# Reading a minibinder's interface with an FMN-binding domain

The binder covers a mixed surface: a cluster of arginines, a patch of valines and histidines, and a loop in which acidic residues lie among prolines and a phenylalanine. This surface belongs to the target, a pyridoxamine 5'-phosphate oxidase Alr4036 family FMN-binding domain-containing protein from Rhodobacterales. All structures and outcomes here are computed predictions, not laboratory measurements.

Target sequence: MSDRPETLADLLQMAETALTRGVADRRHPARHPVLATIGADGPEQRVLVLRGWSDAIARLQTDAATAKVRELTADPRCALHFWVPRQDLQIRLAGRATLTPGSAEDWERMPDHARHVYGGTPTPGTPMDGPDAFEPGAELARFTVLTVTCARMEVLHLGRDRHVRAVFQRANGAWDGQWIAP

Starting minibinder, 67 residues: SGSDEEDAAFDEANRKEFLKIYAENKPSMSKSQFKLMMKLKKIVFNGDSEEERSDAMDTALQLFVFR

Co-folded model of the target and the binder:
Amino acid sequence: MSDRPETLADLLQMAETALTRGVADRRHPARHPVLATIGADGPEQRVLVLRGWSDAIARLQTDAATAKVRELTADPRCALHFWVPRQDLQIRLAGRATLTPGSAEDWERMPDHARHVYGGTPTPGTPMDGPDAFEPGAELARFTVLTVTCARMEVLHLGRDRHVRAVFQRANGAWDGQWIAP
Amino acid sequence: SGSDEEDAAFDEANRKEFLKIYAENKPSMSKSQFKLMMKLKKIVFNGDSEEERSDAMDTALQLFVFR
């Protein structure tokens, strides 16, 4: 039987499975979504690591000293984009971000090299006289949890025989789906 | 069995990706960043568990690619 989705429920399940796989399997391409944010001069985007997905909530981690944190503080609207080429699947999530301090417990469980993601001097985006002015570092205070509460998911499946697309709106703890033009 | 072959292929893909990241960043790395890159290389290539090696690879991506 082909992996071709026949129903909205099939398509939703494909997307949910891919997102769950991105959390659990470091090899899966859904692990590395693009996060889009609203900057002062227009759209901004970068790749992050998907750390959790449950009940339409995506959990990621970031450095408090980055532009994305300032952008999301000013305007929490954001989107996550996933491309899963082996499954012919594009997933687009839209929602609102909440930023909270990362826990000291999680920080202490990290290997030392991973803590360096949350540090460094000068802070990201600061002008430097040359590359040797940058010193890696690790600061618990920069360790930040980024939670996206998703209101909408679009799923596009690019099958060999046909392309299908649906939008799913989040209401009352469930997804309400509608086929839309691919 | 099949799991071992998949793990070996995954480890090889990680090593190739790491070397690509290294080559792309080498012209612009500070001395301190280079030291950190070499520490990560040891773990990606020689770490004791698949999880340790994959964590180090994710760290390298976050530090040198996903900025």

Each variant is made from the best design so far and compared with it. Edited residues always belong to the binder.

## The valine patch and its surroundings

Q: Ile43 in helix 2 rests on target His113, and Phe66 in the tail lies against target His32 and Val47. Does Ile43→Ser/Phe66→Pro make a better predicted binder?

A: No, a far worse one, with no reliable bound arrangement. Both edits remove nonpolar bulk from the interface, so either could be responsible.

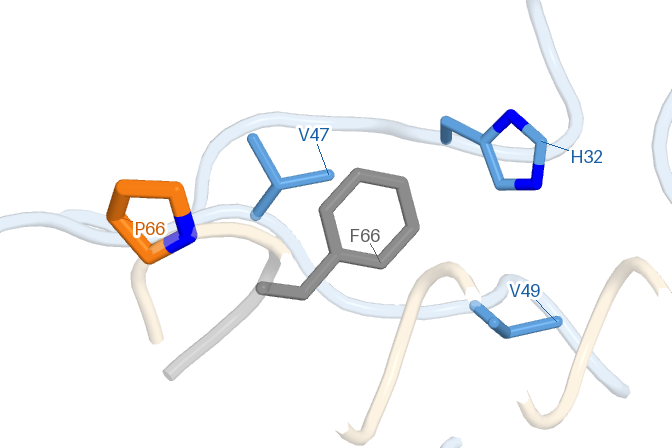
Phe66→Pro is overlaid on the earlier pose by target His32, Val47 and Val49, with the old side chain gray, the new one orange and target residues blue. Each close-up shows one of several predicted models, with close polar atoms joined by dashes; the text counts only contacts that most of the models share.

Q: Ser32 in helix 2 hydrogen-bonds to target Glu135 and touches target Pro136, while Phe66 covers target His32 and Val47. What would you expect from Ser32→His/Phe66→Tyr?

A: Expect weaker binding, likely. The new contacts are uncertain, but histidine may crowd a small site, and tyrosine's hydroxyl may suit the valines poorly.

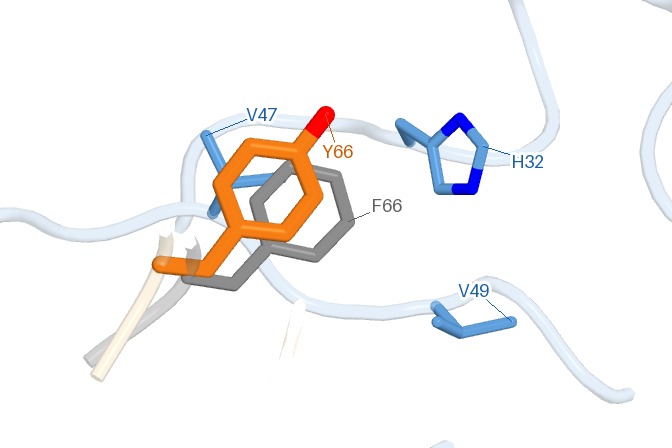
Phe66→Tyr is shown with target His32, Val47 and Val49.

Q: Ser28, in the loop before helix 2, grazes target Pro131, and Phe66 meets target His32 and Val47. Is Ser28→Trp/Phe66→Val predicted to strengthen or weaken binding?

A: It is predicted to weaken it, and the binder's placement is unclear. Valine may lack the ring's reach, or tryptophan may be too large for the loop.

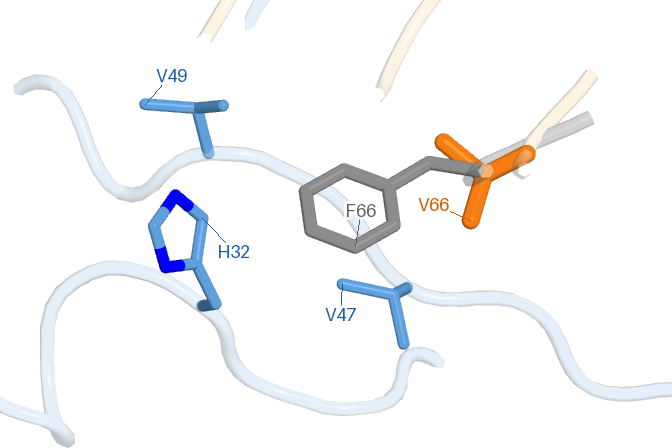
Phe66→Val is shown with target His32, Val47 and Val49.

## Along the binder's helices

Q: Lys31 in helix 2 makes a backbone hydrogen bond to target Asp132, and Ala56 in helix 3 brushes target His113. Does Lys31→Met/Ala56→Gln improve predicted recognition?

A: No, it worsens greatly, and no dependable complex emerges. Methionine could make the same backbone bond, so that contact does not explain the result.

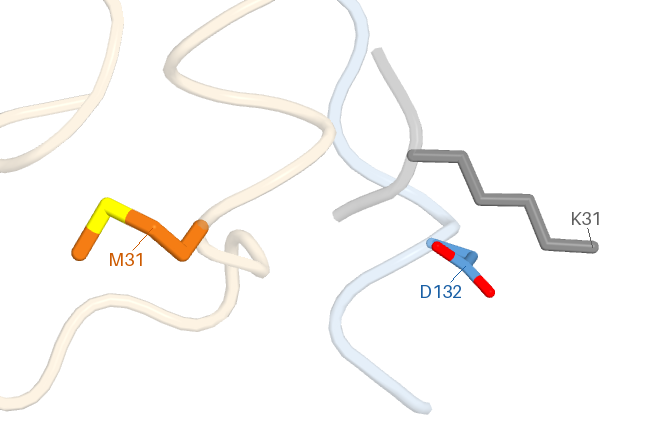
Lys31→Met is overlaid on the earlier pose by target Asp132.

Q: Phe10 in helix 1 leans on target Arg27, and Leu40 in helix 2 on target His113. Does Phe10→Val/Leu40→Lys strengthen or weaken the modelled complex?

A: It weakens it greatly, leaving the new contacts unresolved. Plausible causes are lost packing at position 10 and a partly buried charge at position 40.

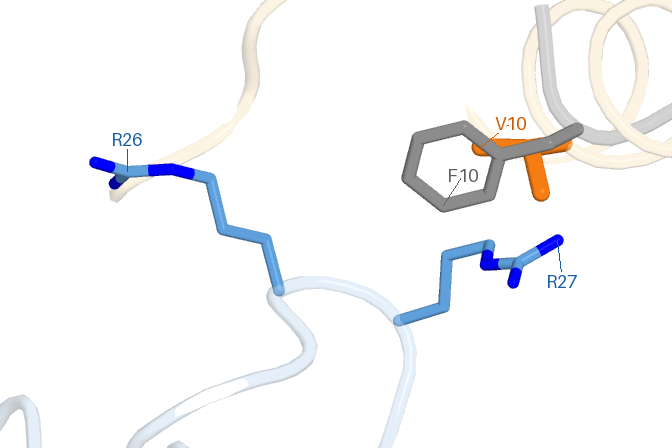
Phe10→Val is overlaid on the earlier pose by target Arg26 and Arg27.

Q: Gln33 in helix 2 lies against target Phe134 and Pro136, while Ala56 just reaches target His113. Does Gln33→Arg/Ala56→Leu make a better predicted binder?

A: No, a far worse one, without a trustworthy fit. Both variants that enlarge Ala56 fare badly, which suggests limited room there, although neither isolates that edit.

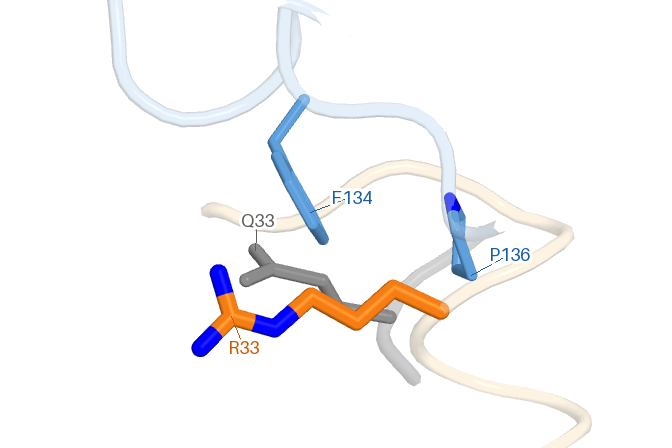
Gln33→Arg is shown with target Phe134 and Pro136.

## Helix 3 and the target's arginines

Q: Asp58 in helix 3 forms salt bridges with target Arg26 and Arg31 and a hydrogen bond to target His32. What would you expect from Asp58→Glu?

A: Expect much stronger binding, probably. Glu58 keeps those bonds and also packs against target Arg26, Arg31 and Val49. Its extra methylene likely lets the charge reach the arginines more comfortably while adding contact surface. This edit is carried forward.

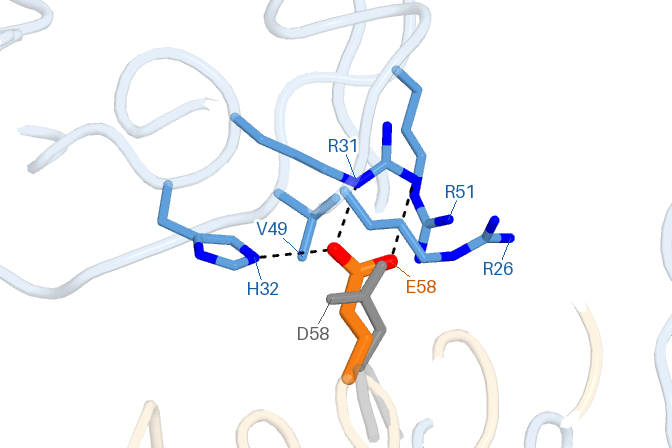
Asp58→Glu is shown with target Arg26, Arg31, His32 and Val49.

Q: Gln33 touches target Phe134 and Pro136. Asp55 in helix 3 forms a salt bridge with target Arg26 and hydrogen-bonds to target His113. Is Gln33→Phe/Asp55→Glu predicted to strengthen or weaken binding?

A: It is predicted to strengthen it. Phe33 keeps the same partners, while Glu55 loses the salt bridge, still touches Arg26 and adds packing against His113. Binder Ser28 and Ser30 gain hydrogen bonds to target Asp132 and Glu135, respectively. A closer fit at either site could explain the gain, and both edits are carried forward.

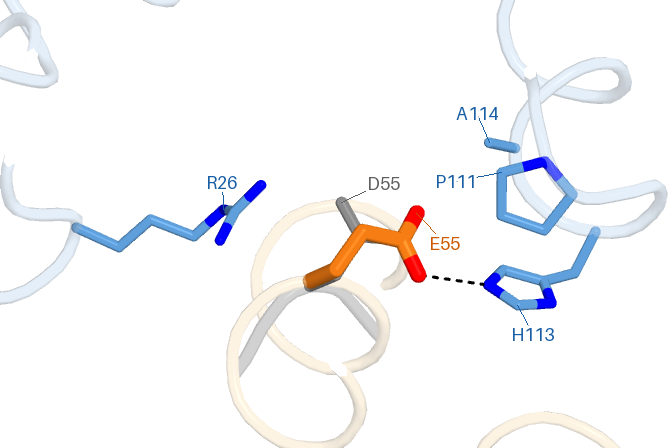
Asp55→Glu is shown with target Arg26, Pro111, His113 and Ala114.

Q: Glu58 bridges target Arg26 and Arg31, while the terminal Arg67 skims target Pro124 and Phe134. Does Glu58→Asp/Arg67→Glu improve predicted recognition?

A: No, it worsens. Asp58 loses the salt bridge to target Arg26 and the packing against target Arg31 and Val49, and Glu67 makes only glancing contacts. The shorter reach at 58 probably matters, despite a new salt bridge between binder Glu50 and target Arg27.

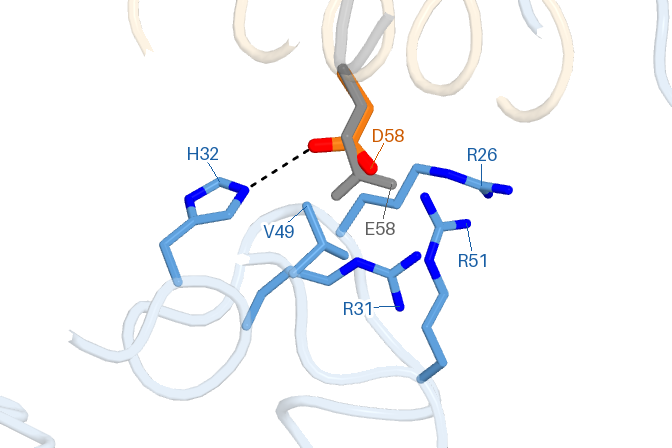
Glu58→Asp is shown with target Arg26, Arg31, His32 and Val49.

Q: Ser32 hydrogen-bonds to target Glu135, and Glu58 pairs with target Arg26 and Arg31. Does Ser32→Ile/Glu58→Leu strengthen or weaken the modelled complex?

A: It weakens it greatly, and the binder cannot be placed reliably. Leucine cannot form salt bridges and isoleucine has no hydroxyl, so lost polar bonds are a likely cause.

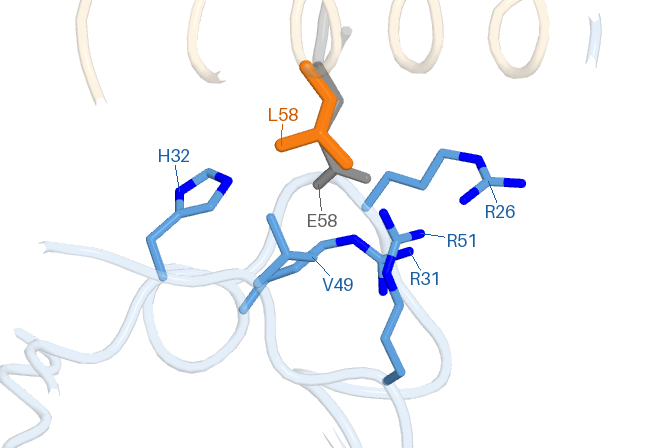
Glu58→Leu is shown with target Arg26, Arg31, His32 and Val49.

Q: Phe34 in helix 2 has no lasting target contact. Gln62 in helix 3 touches target Val49 and Val117 and hydrogen-bonds to target Arg51. Does Phe34→Tyr/Gln62→Leu make a better predicted binder?

A: No, it is about the same. Tyr34 stays off the interface, Leu62 keeps both valines without the hydrogen bond, and binder Phe66 loses its packing with target Val49. Leucine's nonpolar fit may offset these losses.

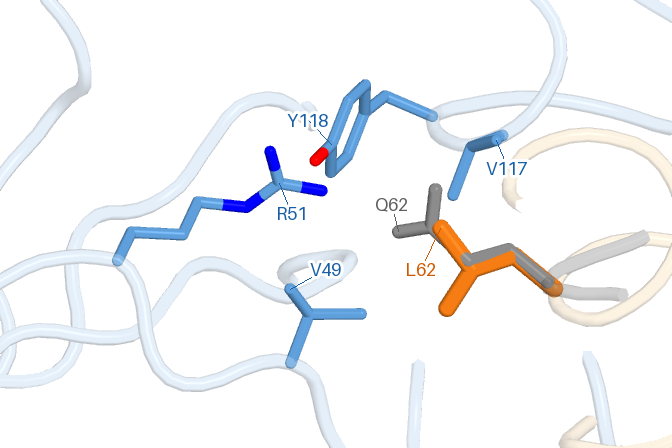
Gln62→Leu is shown with target Val49, Arg51, Val117 and Tyr118.

Q: Phe10 rests against target Arg27, and Glu58 engages target Arg26, Arg31, His32 and Val49. What would you expect from Phe10→Gly/Glu58→Asp?

A: Expect much weaker binding, likely. Gly10 hardly reaches Arg27, and Asp58 keeps only its bonds to Arg31 and His32. Both edits probably loosen the hold on the arginines, and glycine may also destabilize helix 1.

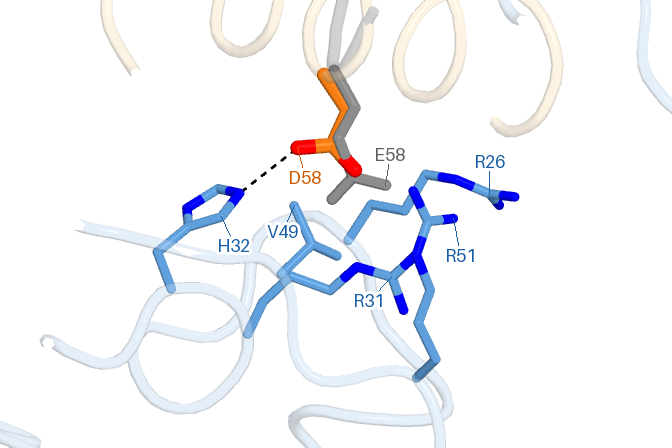
Glu58→Asp is shown with target Arg26, Arg31, His32 and Val49.

## The target's acidic loop and the interface rim

Q: Ser32 contacts target Glu135 and Pro136, while Glu50 in helix 3 has no regular partner on the target. Is Ser32→Gly/Glu50→Phe predicted to strengthen or weaken binding?

A: It is predicted to strengthen it. Gly32 makes a backbone hydrogen bond to Glu135, and Phe50 lies against target Arg27, which gains a salt bridge to binder Glu6. Glycine may let the target loop settle closer, and the ring may cover the arginine's flat face. Neither effect is isolated, and both edits are carried forward.

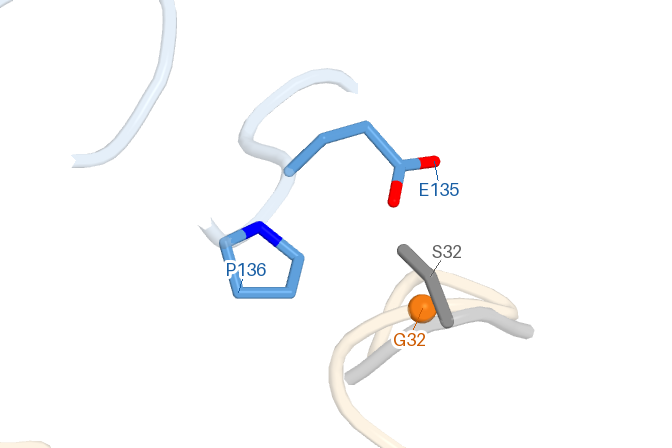
Ser32→Gly is shown with target Glu135 and Pro136.

Q: Gly2, near the amino terminus, brushes target Arg27, and Arg67 now leans on target Phe134. Does Gly2→Asn/Arg67→Lys improve predicted recognition?

A: No, it is essentially unaffected. Asn2 has no persistent contact, and Lys67 only grazes target Arg46. These terminal contacts seem to contribute little.

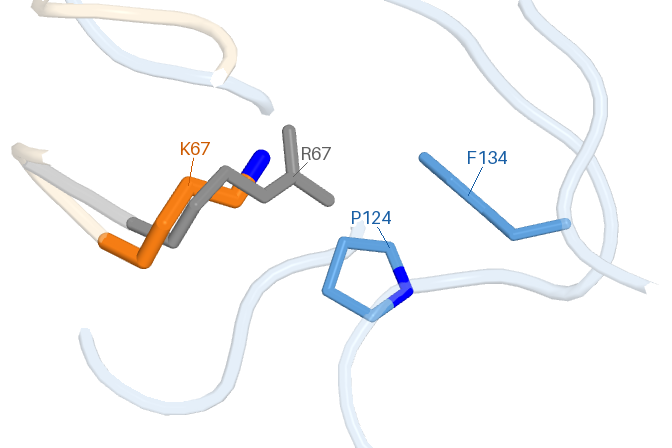
Arg67→Lys is shown with target Pro124 and Phe134.

Q: Ser54 in helix 3 touches target Arg26, and Phe66 covers target His32, Val47 and Val49. Does Ser54→Glu/Phe66→Trp strengthen or weaken the modelled complex?

A: It weakens it. Glu54 touches Arg26 without forming a salt bridge, Trp66 loses Val49, and binder Glu6 loses its bridge to target Arg27. The larger ring may fit poorly, though Glu54 could share the blame.

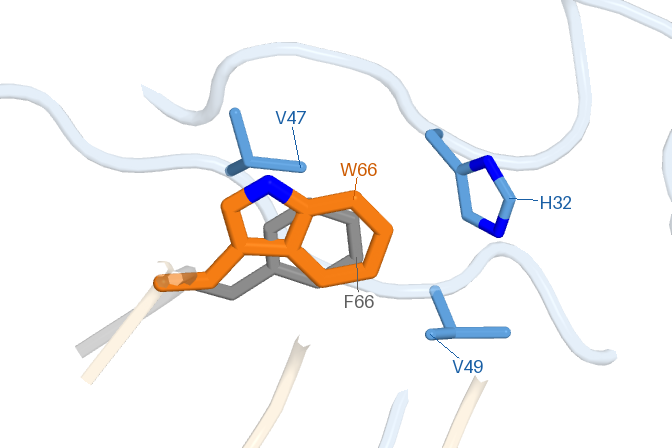
Phe66→Trp is shown with target His32, Val47 and Val49.

Q: Ser28 touches target Pro131 and shares a backbone hydrogen bond with target Asp132. Phe33 spans target Phe134, Glu135 and Pro136. Does Ser28→Asn/Phe33→Glu make a better predicted binder?

A: No, there is little difference. Asn28 keeps Pro131 and Glu33 keeps Phe134 and Pro136, while hydrogen bonds to Asp132 and Glu135 disappear. New contacts, including a backbone hydrogen bond from binder Ser1 to target Arg27, may compensate.

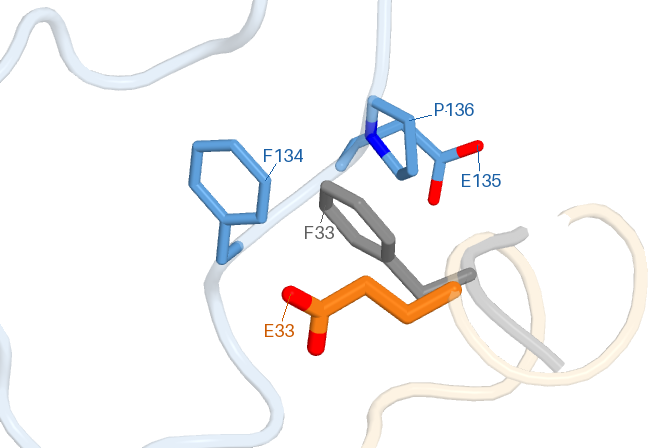
Phe33→Glu is shown with target Phe134, Glu135 and Pro136.

Q: Lys39 in helix 2 forms a salt bridge with target Asp112. What would you expect from Lys39→Arg?

A: Expect roughly unchanged binding. Arg39 keeps the bridge, suggesting that either long, positive side chain serves.

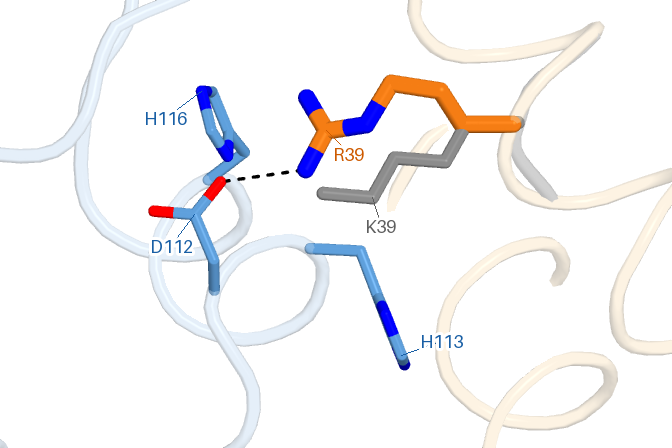
Lys39→Arg is shown with target Asp112, His113 and His116.

Q: Phe33 lies across target Phe134, Glu135 and Pro136, and Arg67 also meets Phe134. Is Phe33→Ile/Arg67→Gln predicted to strengthen or weaken binding?

A: Neither; predicted binding stays about the same. Ile33 retains Phe134 and Pro136, while Gln67 merely skims target Arg46. Packing at position 33 apparently needs no aromatic ring.

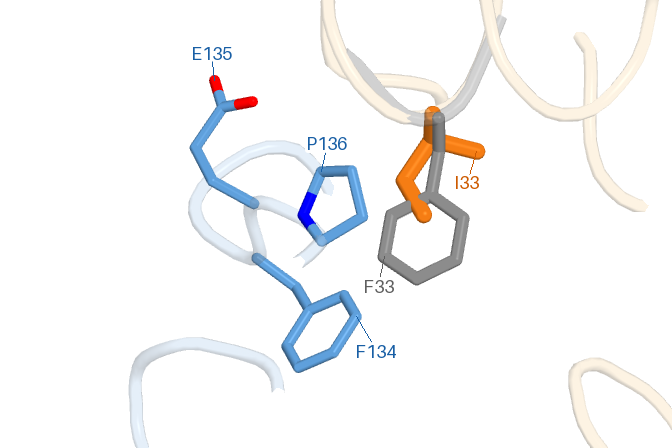
Phe33→Ile is shown with target Phe134, Glu135 and Pro136.

## The whole interface

The best design overall carries Ser32→Gly/Gln33→Phe/Glu50→Phe/Asp55→Glu/Asp58→Glu. Its modelled interface is well defined, and it is predicted to bind far better than the start.

Final sequence: SGSDEEDAAFDEANRKEFLKIYAENKPSMSKGFFKLMMKLKKIVFNGDSFEERSEAMETALQLFVFR

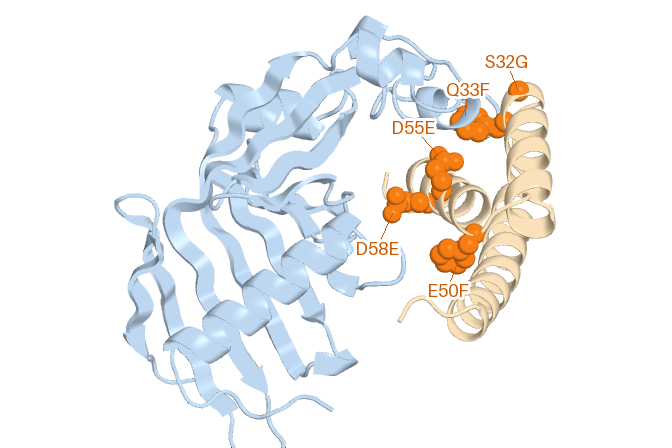
The final complex shows the target in pale blue and the binder in pale orange, with side chains that differ from the start as orange spheres.

The predictions favor a binder that meets the target's arginines with both charge and packing. The clearest preference is glutamate at binder position 58, reaching target Arg26, Arg31 and His32. Binder Phe10 and Phe50 against target Arg27, Glu55 and Leu40 against target His113, and Phe66 on the valine patch also appear favorable, though their support comes from paired edits.

Elsewhere on the binder, the predictions favor a small residue at 32 and accept lysine or arginine at 39, glutamine or leucine at 62, and varied side chains at 33 and 67. They argue against shortening or neutralizing Glu58 and, less certainly, against replacing Phe66, shrinking Phe10, enlarging Ala56 or putting polar residues at 40 and 43.